# Editing a minibinder against a Streptomyces GntR-family regulator

Our target is a GntR-family regulator from Streptomyces, possibly a single domain of it.

Target sequence: MGDLCVTTRYEFLSDGRPVQLSESWEPMAITDGTPIVLPEMGPLAGMGVVERMHSIGVQVETAVEVPRPARATQAQANLLGISVGDLVLEIERTYYDSDGRPVETADIVVPDVRWEVAYEFGIDGAQ

Starting minibinder: EDYELNFGDVPITLPDGTTIEIEVEVDDDDDPDVLLQISETITIRFPDGSTITIRILHEIIRLN

The structures and binding effects I describe may be plausible, but all are computed and none is measured.

## 1. I52L

We begin on the binder's fifth strand, where I52 only grazes target L13. With I52L, predicted binding comes out about equal to the starting design, which remains the running best. Leucine makes the same glancing contact, so its different branching probably matters little.

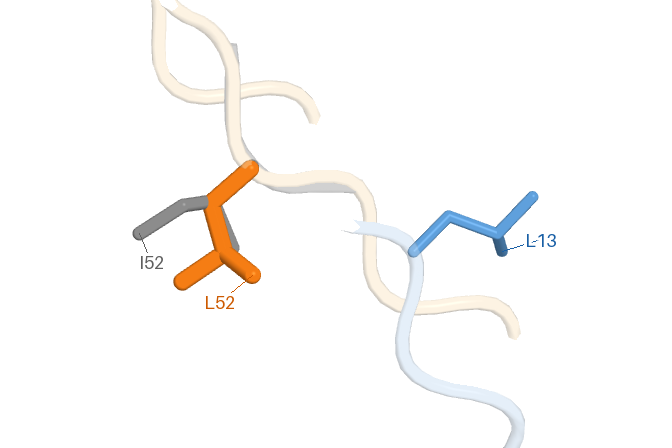
I52L beside target L13, with the old side chain in gray, the new one in orange and the target in blue. In every panel, a dashed line is a polar contact in that particular model; the text goes by what most predictions agree on, which may be fewer bonds.

## 2. V24I, T53H and L57T

Binder V24 brushes target M41, while T53 and L57 pair their backbones with target L13 and R9 and lean against them. If I had to sum up the prediction in a word, it'd be worse. The pairing survives and I24 settles against M41, while binder H58 shifts its contacts, losing target P39. No single edit stands out as the cause.

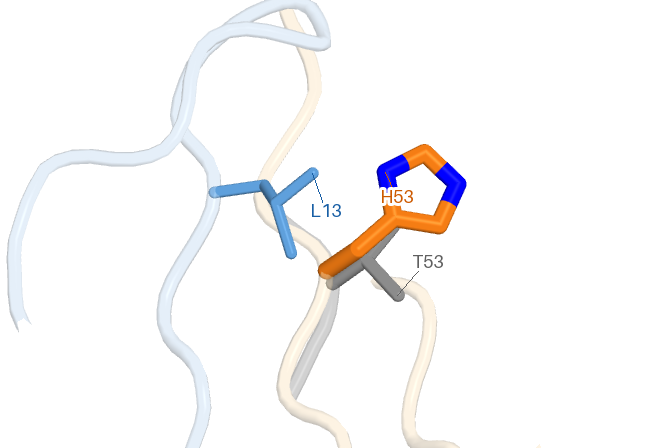
T53H next to target L13.

## 3. F7H

F7, in a binder loop, rests on target M41. With F7H introduced, the predicted affinity holds steady. The more polar histidine finds no lasting contact, which suggests the phenylalanine contributes little in this pose.

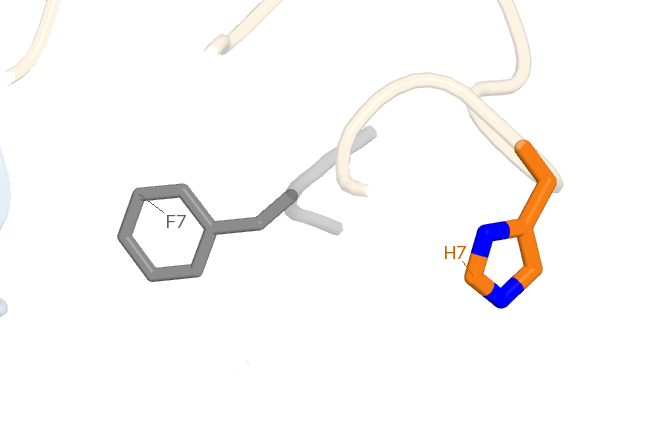
F7H, with the old binder laid onto the new pose and no target residue near enough to draw.

## 4. H58G

On the fifth strand, binder H58 nestles against target L38, P39, E40 and M41. The binding outlook for H58G is likely negative, and strongly so. The variant has no reliable modelled pose. Glycine removes the ring and makes the strand more flexible, and either change could undermine the interface.

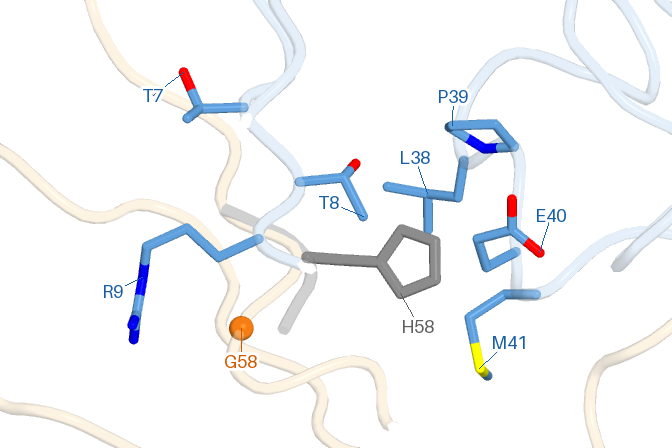
H58G among target T7 to R9 and L38 to M41.

## 5. D16E

Binder D16 sits in a loop, without a persistent target contact. With D16E, predicted binding comes out far stronger, and this becomes the running best.

The glutamate makes no steady contact either. The gains lie elsewhere: binder N6 forms a backbone hydrogen bond with target G46, and F7 now lies against target E40 and A45. Perhaps the longer side chain indirectly favors a better seating of that loop, though the contacts don't show how.

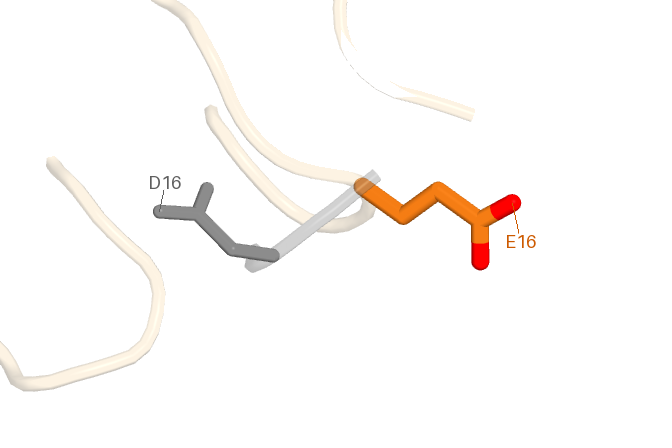
D16E, with the old binder laid onto the new pose and no target residue within drawing range.

## 6. F7I

Binder F7 now touches target E40, A45 and G46. In a word, the prediction for F7I is neutral. Isoleucine meets target Y10 instead, and binder N6 gains a backbone hydrogen bond to target G48. The loop seems able to trade one set of contacts for another.

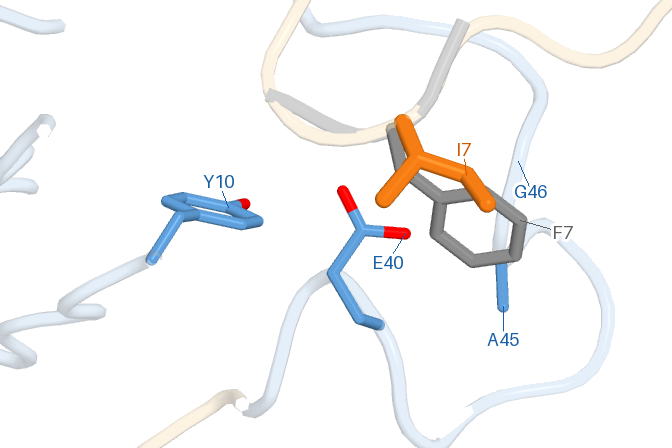
F7I with target Y10, E40, A45 and G46.

## 7. I56F, I60Q and L63M

Binder I56 touches target Y10 and E40, and I60 sits against target L4, M28 and L38. L63 pairs its backbone with target D3 and also touches C5. With these edits introduced, the computed affinity is essentially unchanged. F56 and M63 preserve their contacts, while Q60 gives up only L4. Side chains that are still sizeable may cover these surfaces well enough.

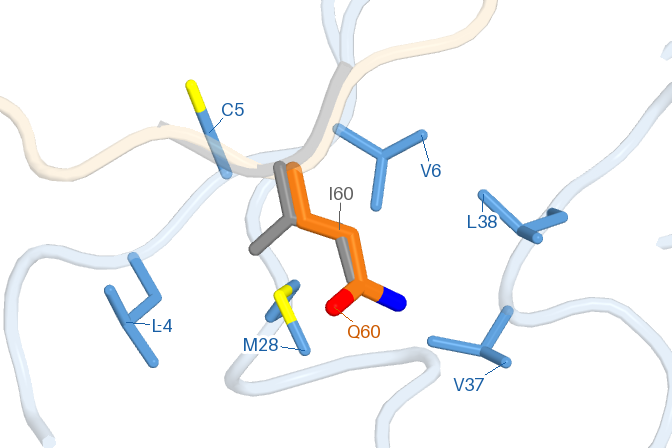
I60Q near target L4, M28 and L38.

## 8. N6D, E59I and L63K

Binder N6, E59 and L63 make backbone hydrogen bonds to target G46, T7 and D3, respectively, and E59 also forms a salt bridge with target R9. Here the binding outlook is likely negative, by a wide margin.

D6 keeps its bond, but I59 loses both polar interactions and touches target T8 instead. K63 merely skims target D3 and L4. I suspect the end of the paired strand is coming loose, although the edits can't be separated.

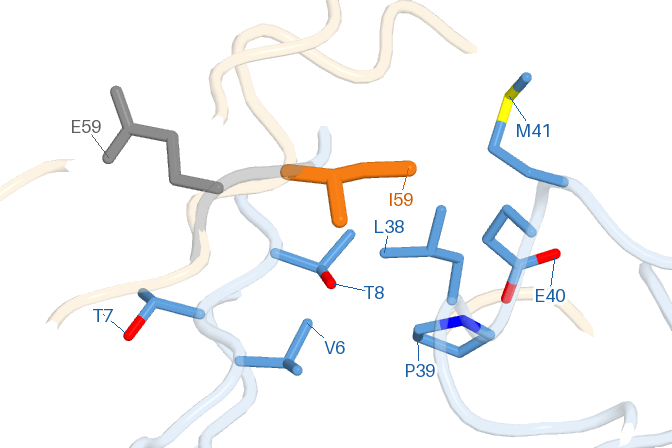
E59I with target V6 to T8 and L38 to M41.

## 9. N6K, L35I and E40L

Binder N6 bonds to target G46 through its backbone. On the fourth strand, binder L35 touches target L4, and the binder's own E40 touches target M41. With these edits, predicted binding comes out level with the running best. All three contacts persist, plausibly because one needs only backbone and the others suit nonpolar side chains.

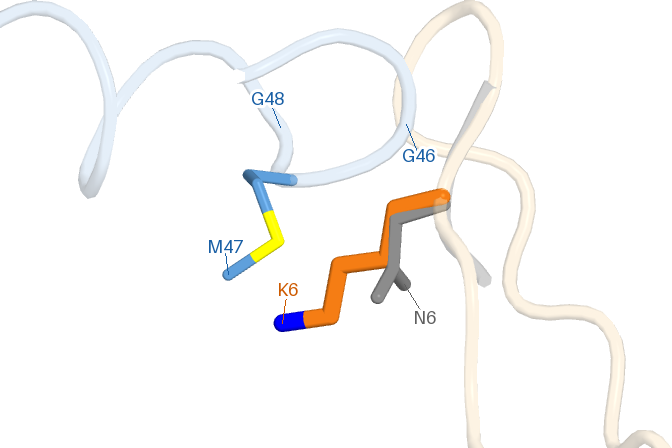
N6K beside target G46, M47 and G48.

## 10. I60L, I61W and L63H

Binder I60 contacts target L4, M28 and L38. I61 and L63 pair with target C5 and D3, with I61 also touching T7. My one-word summary of the prediction is worse. The backbone bonds hold and the tryptophan adds packing on C5, but L60 retains only M28, and binder L35 loses target L4. Thinner coverage of this hydrophobic patch may be the cost.

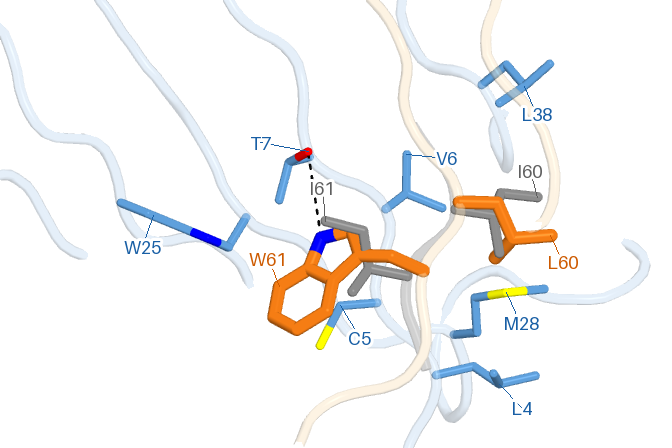
I61W and I60L near target L4, C5, T7, M28 and L38.

## 11. F7Y, L57G and R62E

Binder F7 lies on target E40, A45 and G46, L57 pairs with and rests on target R9, and R62 touches target L4. With these edits introduced, the predicted affinity falls. Y7 and E62 keep the old contacts, but G57 retains only its backbone bond, and binder I60 loses target L38. Another glycine in this strand is a reasonable suspect, though it isn't tested alone.

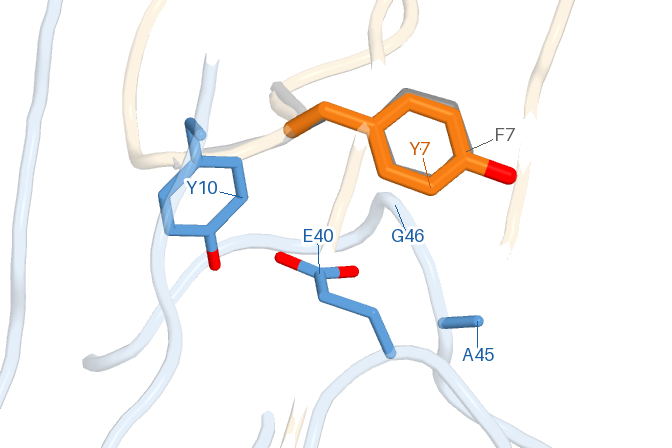
F7Y with target Y10, E40, A45 and G46.

## 12. D9G, D33N and E40I

Binder D9 hydrogen-bonds to target Y95 and the backbone of V49, and touches R93. Binder D33 has no regular partner, and binder E40 touches target M41. The binding outlook is likely neutral.

G9 keeps only a faint contact with R93, and binder E59 loses its salt bridge. Meanwhile I40 touches target E40 and M41, and binder L5, N6 and F7 pick up contacts. Either those gains compensate, or the lost polar interactions are worth less than they look.

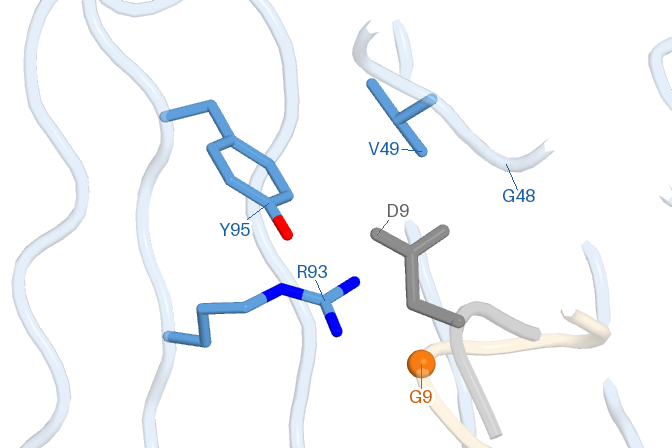
D9G near target G48, V49, R93 and Y95.

## 13. F7H, G8Y and I60F

Binder F7 rests on target E40, A45 and G46, the G8 backbone hydrogen-bonds to target E40, and I60 covers target L4, M28 and L38. With these edits, predicted binding comes out far weaker than for the running best.

No dependable pose emerges. Tyrosine may crowd a loop that suits glycine, or phenylalanine may be too bulky at 60. F7H was tolerated before, but that was ahead of the loop's rearrangement, so I can't clear it.

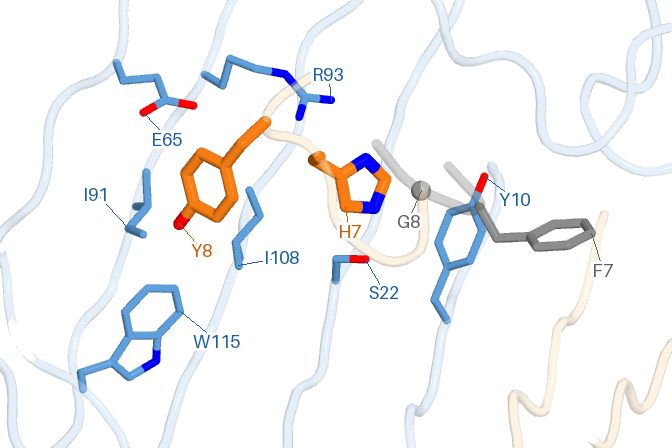
F7H and G8Y, with the variant laid onto the earlier design's pose near target Y10, R93, I108 and W115.

## 14. E40R

Binder E40 leans on target M41. In a word, the prediction for E40R is worse. Arginine keeps that contact and adds a hydrogen bond to the backbone of target E40, while binder V24 loses M41. Since leucine and isoleucine were tolerated here alongside other edits, arginine's length or charge may disturb the local fit. An extra hydrogen bond need not be a net gain.

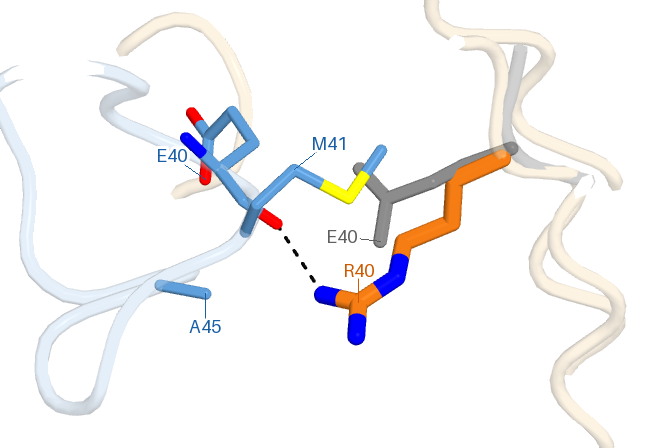
Binder E40R facing target E40, M41 and A45.

## 15. R55K

Binder R55 makes a backbone bond and a salt bridge with target E11, and lies against L13. With R55K introduced, the modelled affinity holds steady. Lysine loses the salt bridge but keeps the rest, so that ion pair appears dispensable.

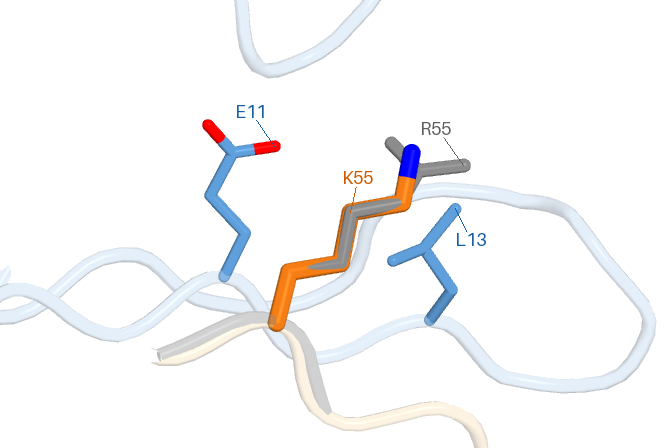
R55K with target E11 and L13.

## 16. T53E

Binder T53 pairs with target L13 and packs against it. The binding outlook for T53E is likely neutral. Glutamate preserves both interactions, although binder R55 loses its salt bridge to target E11. The backbone probably matters more here than the side chain.

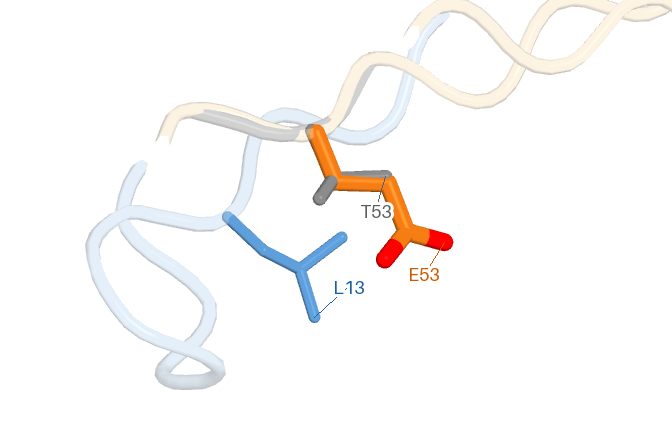
T53E beside target L13.

## 17. N6G, R55A and I56T

Binder N6 bonds to target G46, R55 engages target E11 and L13, and I56 touches target Y10 and E40. With these edits, predicted binding comes out weaker than for the running best. The backbone bonds remain, but A55 loses both the salt bridge and L13, and T56 loses target E40. Given the lysine result, reduced packing or a floppier loop seems a likelier cause than the missing bridge.

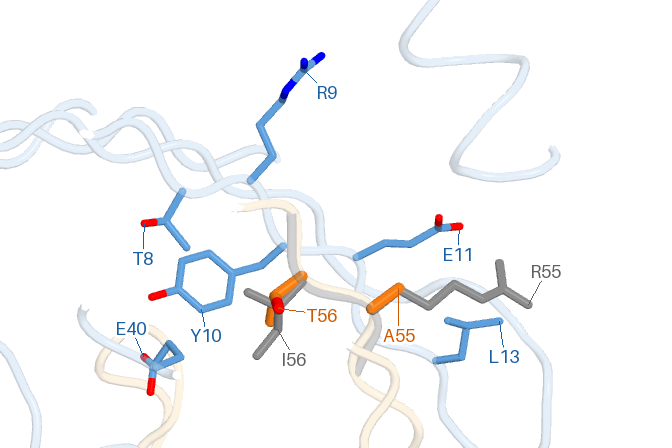
R55A and I56T near target Y10, E11, L13 and E40.

## 18. D29P, I52L and R55K

Binder D29 lies in a loop with no stable target contact, I52 grazes target L13, and R55 engages target E11 and L13. If I had to sum up the prediction in a word, it'd be better, and all three edits join the running best.

P29 has no steady contact, L52 brushes target L13 and S14, and K55 again lacks the salt bridge. Binder H58 even loses target L38, so the contacts don't explain the gain. I52L and R55K were each neutral earlier, which makes loop stiffening by proline tempting, but the combination could be responsible.

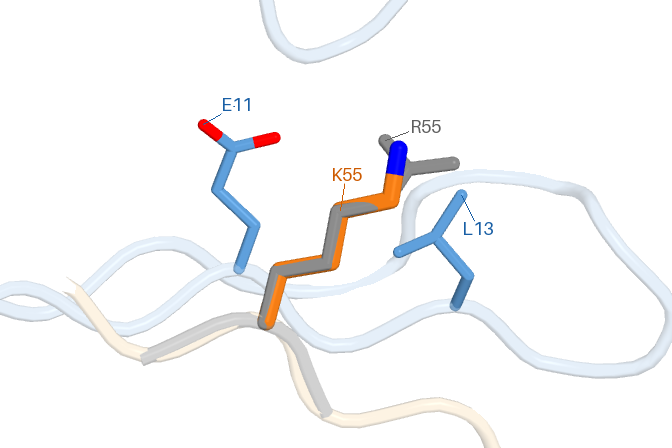
R55K alongside target E11 and L13.

## 19. T53E

In the updated running best, binder T53 still pairs with and rests on target L13. With T53E introduced, the predicted affinity stays level, so threonine remains. Glutamate keeps both interactions, again suggesting a tolerant position.

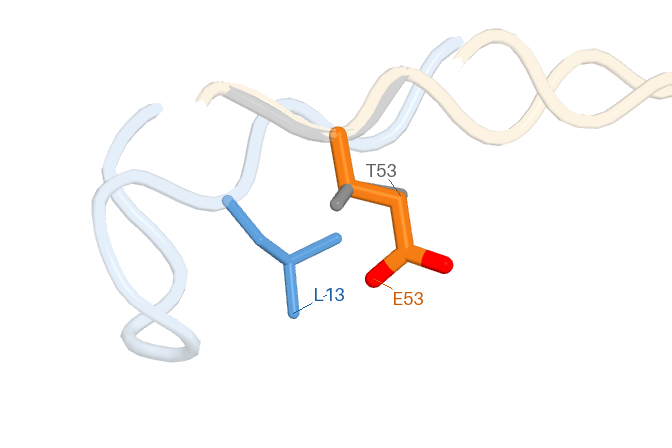
T53E with target L13.

## What this target wants

The best design overall carries D16E, D29P, I52L and R55K. It is predicted to bind far better than the start, with a confidently modelled interface.

Final sequence: EDYELNFGDVPITLPEGTTIEIEVEVDDPDDPDVLLQISETITIRFPDGSTLTIKILHEIIRLN

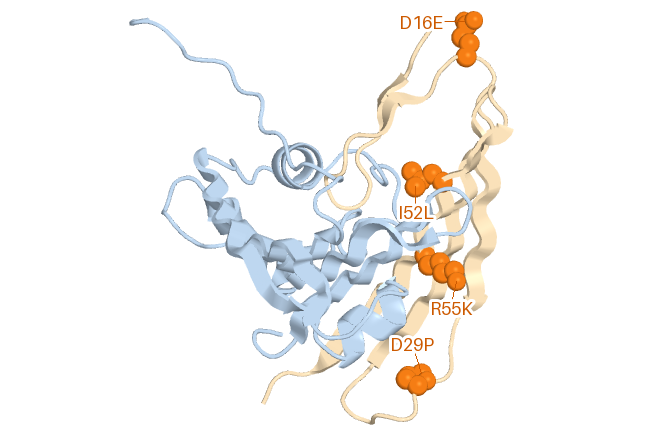
The final complex, with the target pale blue, the binder pale orange and the side chains changed from the start as orange spheres.

Above all, the predictions favor a binder strand paired along the target from D3 to D15, through the backbones of the odd-numbered binder positions from 51 to 63. Along it, they favor threonine or glutamate at 53, a long arginine or lysine at 55, and a sizeable hydrophobic residue at 56. They also favor keeping H58 against target E40 and M41, and I60 over target L4, M28 and L38. Binder L35, L36 and I38 add nonpolar packing beside the strand.

The binder loop from 6 to 9 supplies a second contact area, around target E40, A45, G46 and V49. It tolerates several substitutions, though keeping G8 looks prudent. Away from the interface, the predictions favor glutamate at 16 and, less certainly, proline at 29.

They argue against glycine at binder 58 and arginine at binder 40. More tentatively, since these edits come in groups, they argue against shrinking 55 to 57, adding large rings at 8 or 60, and disturbing the pairing at 59 and 63. On this target, the predictions seem to value an intact, well-packed strand above any single salt bridge.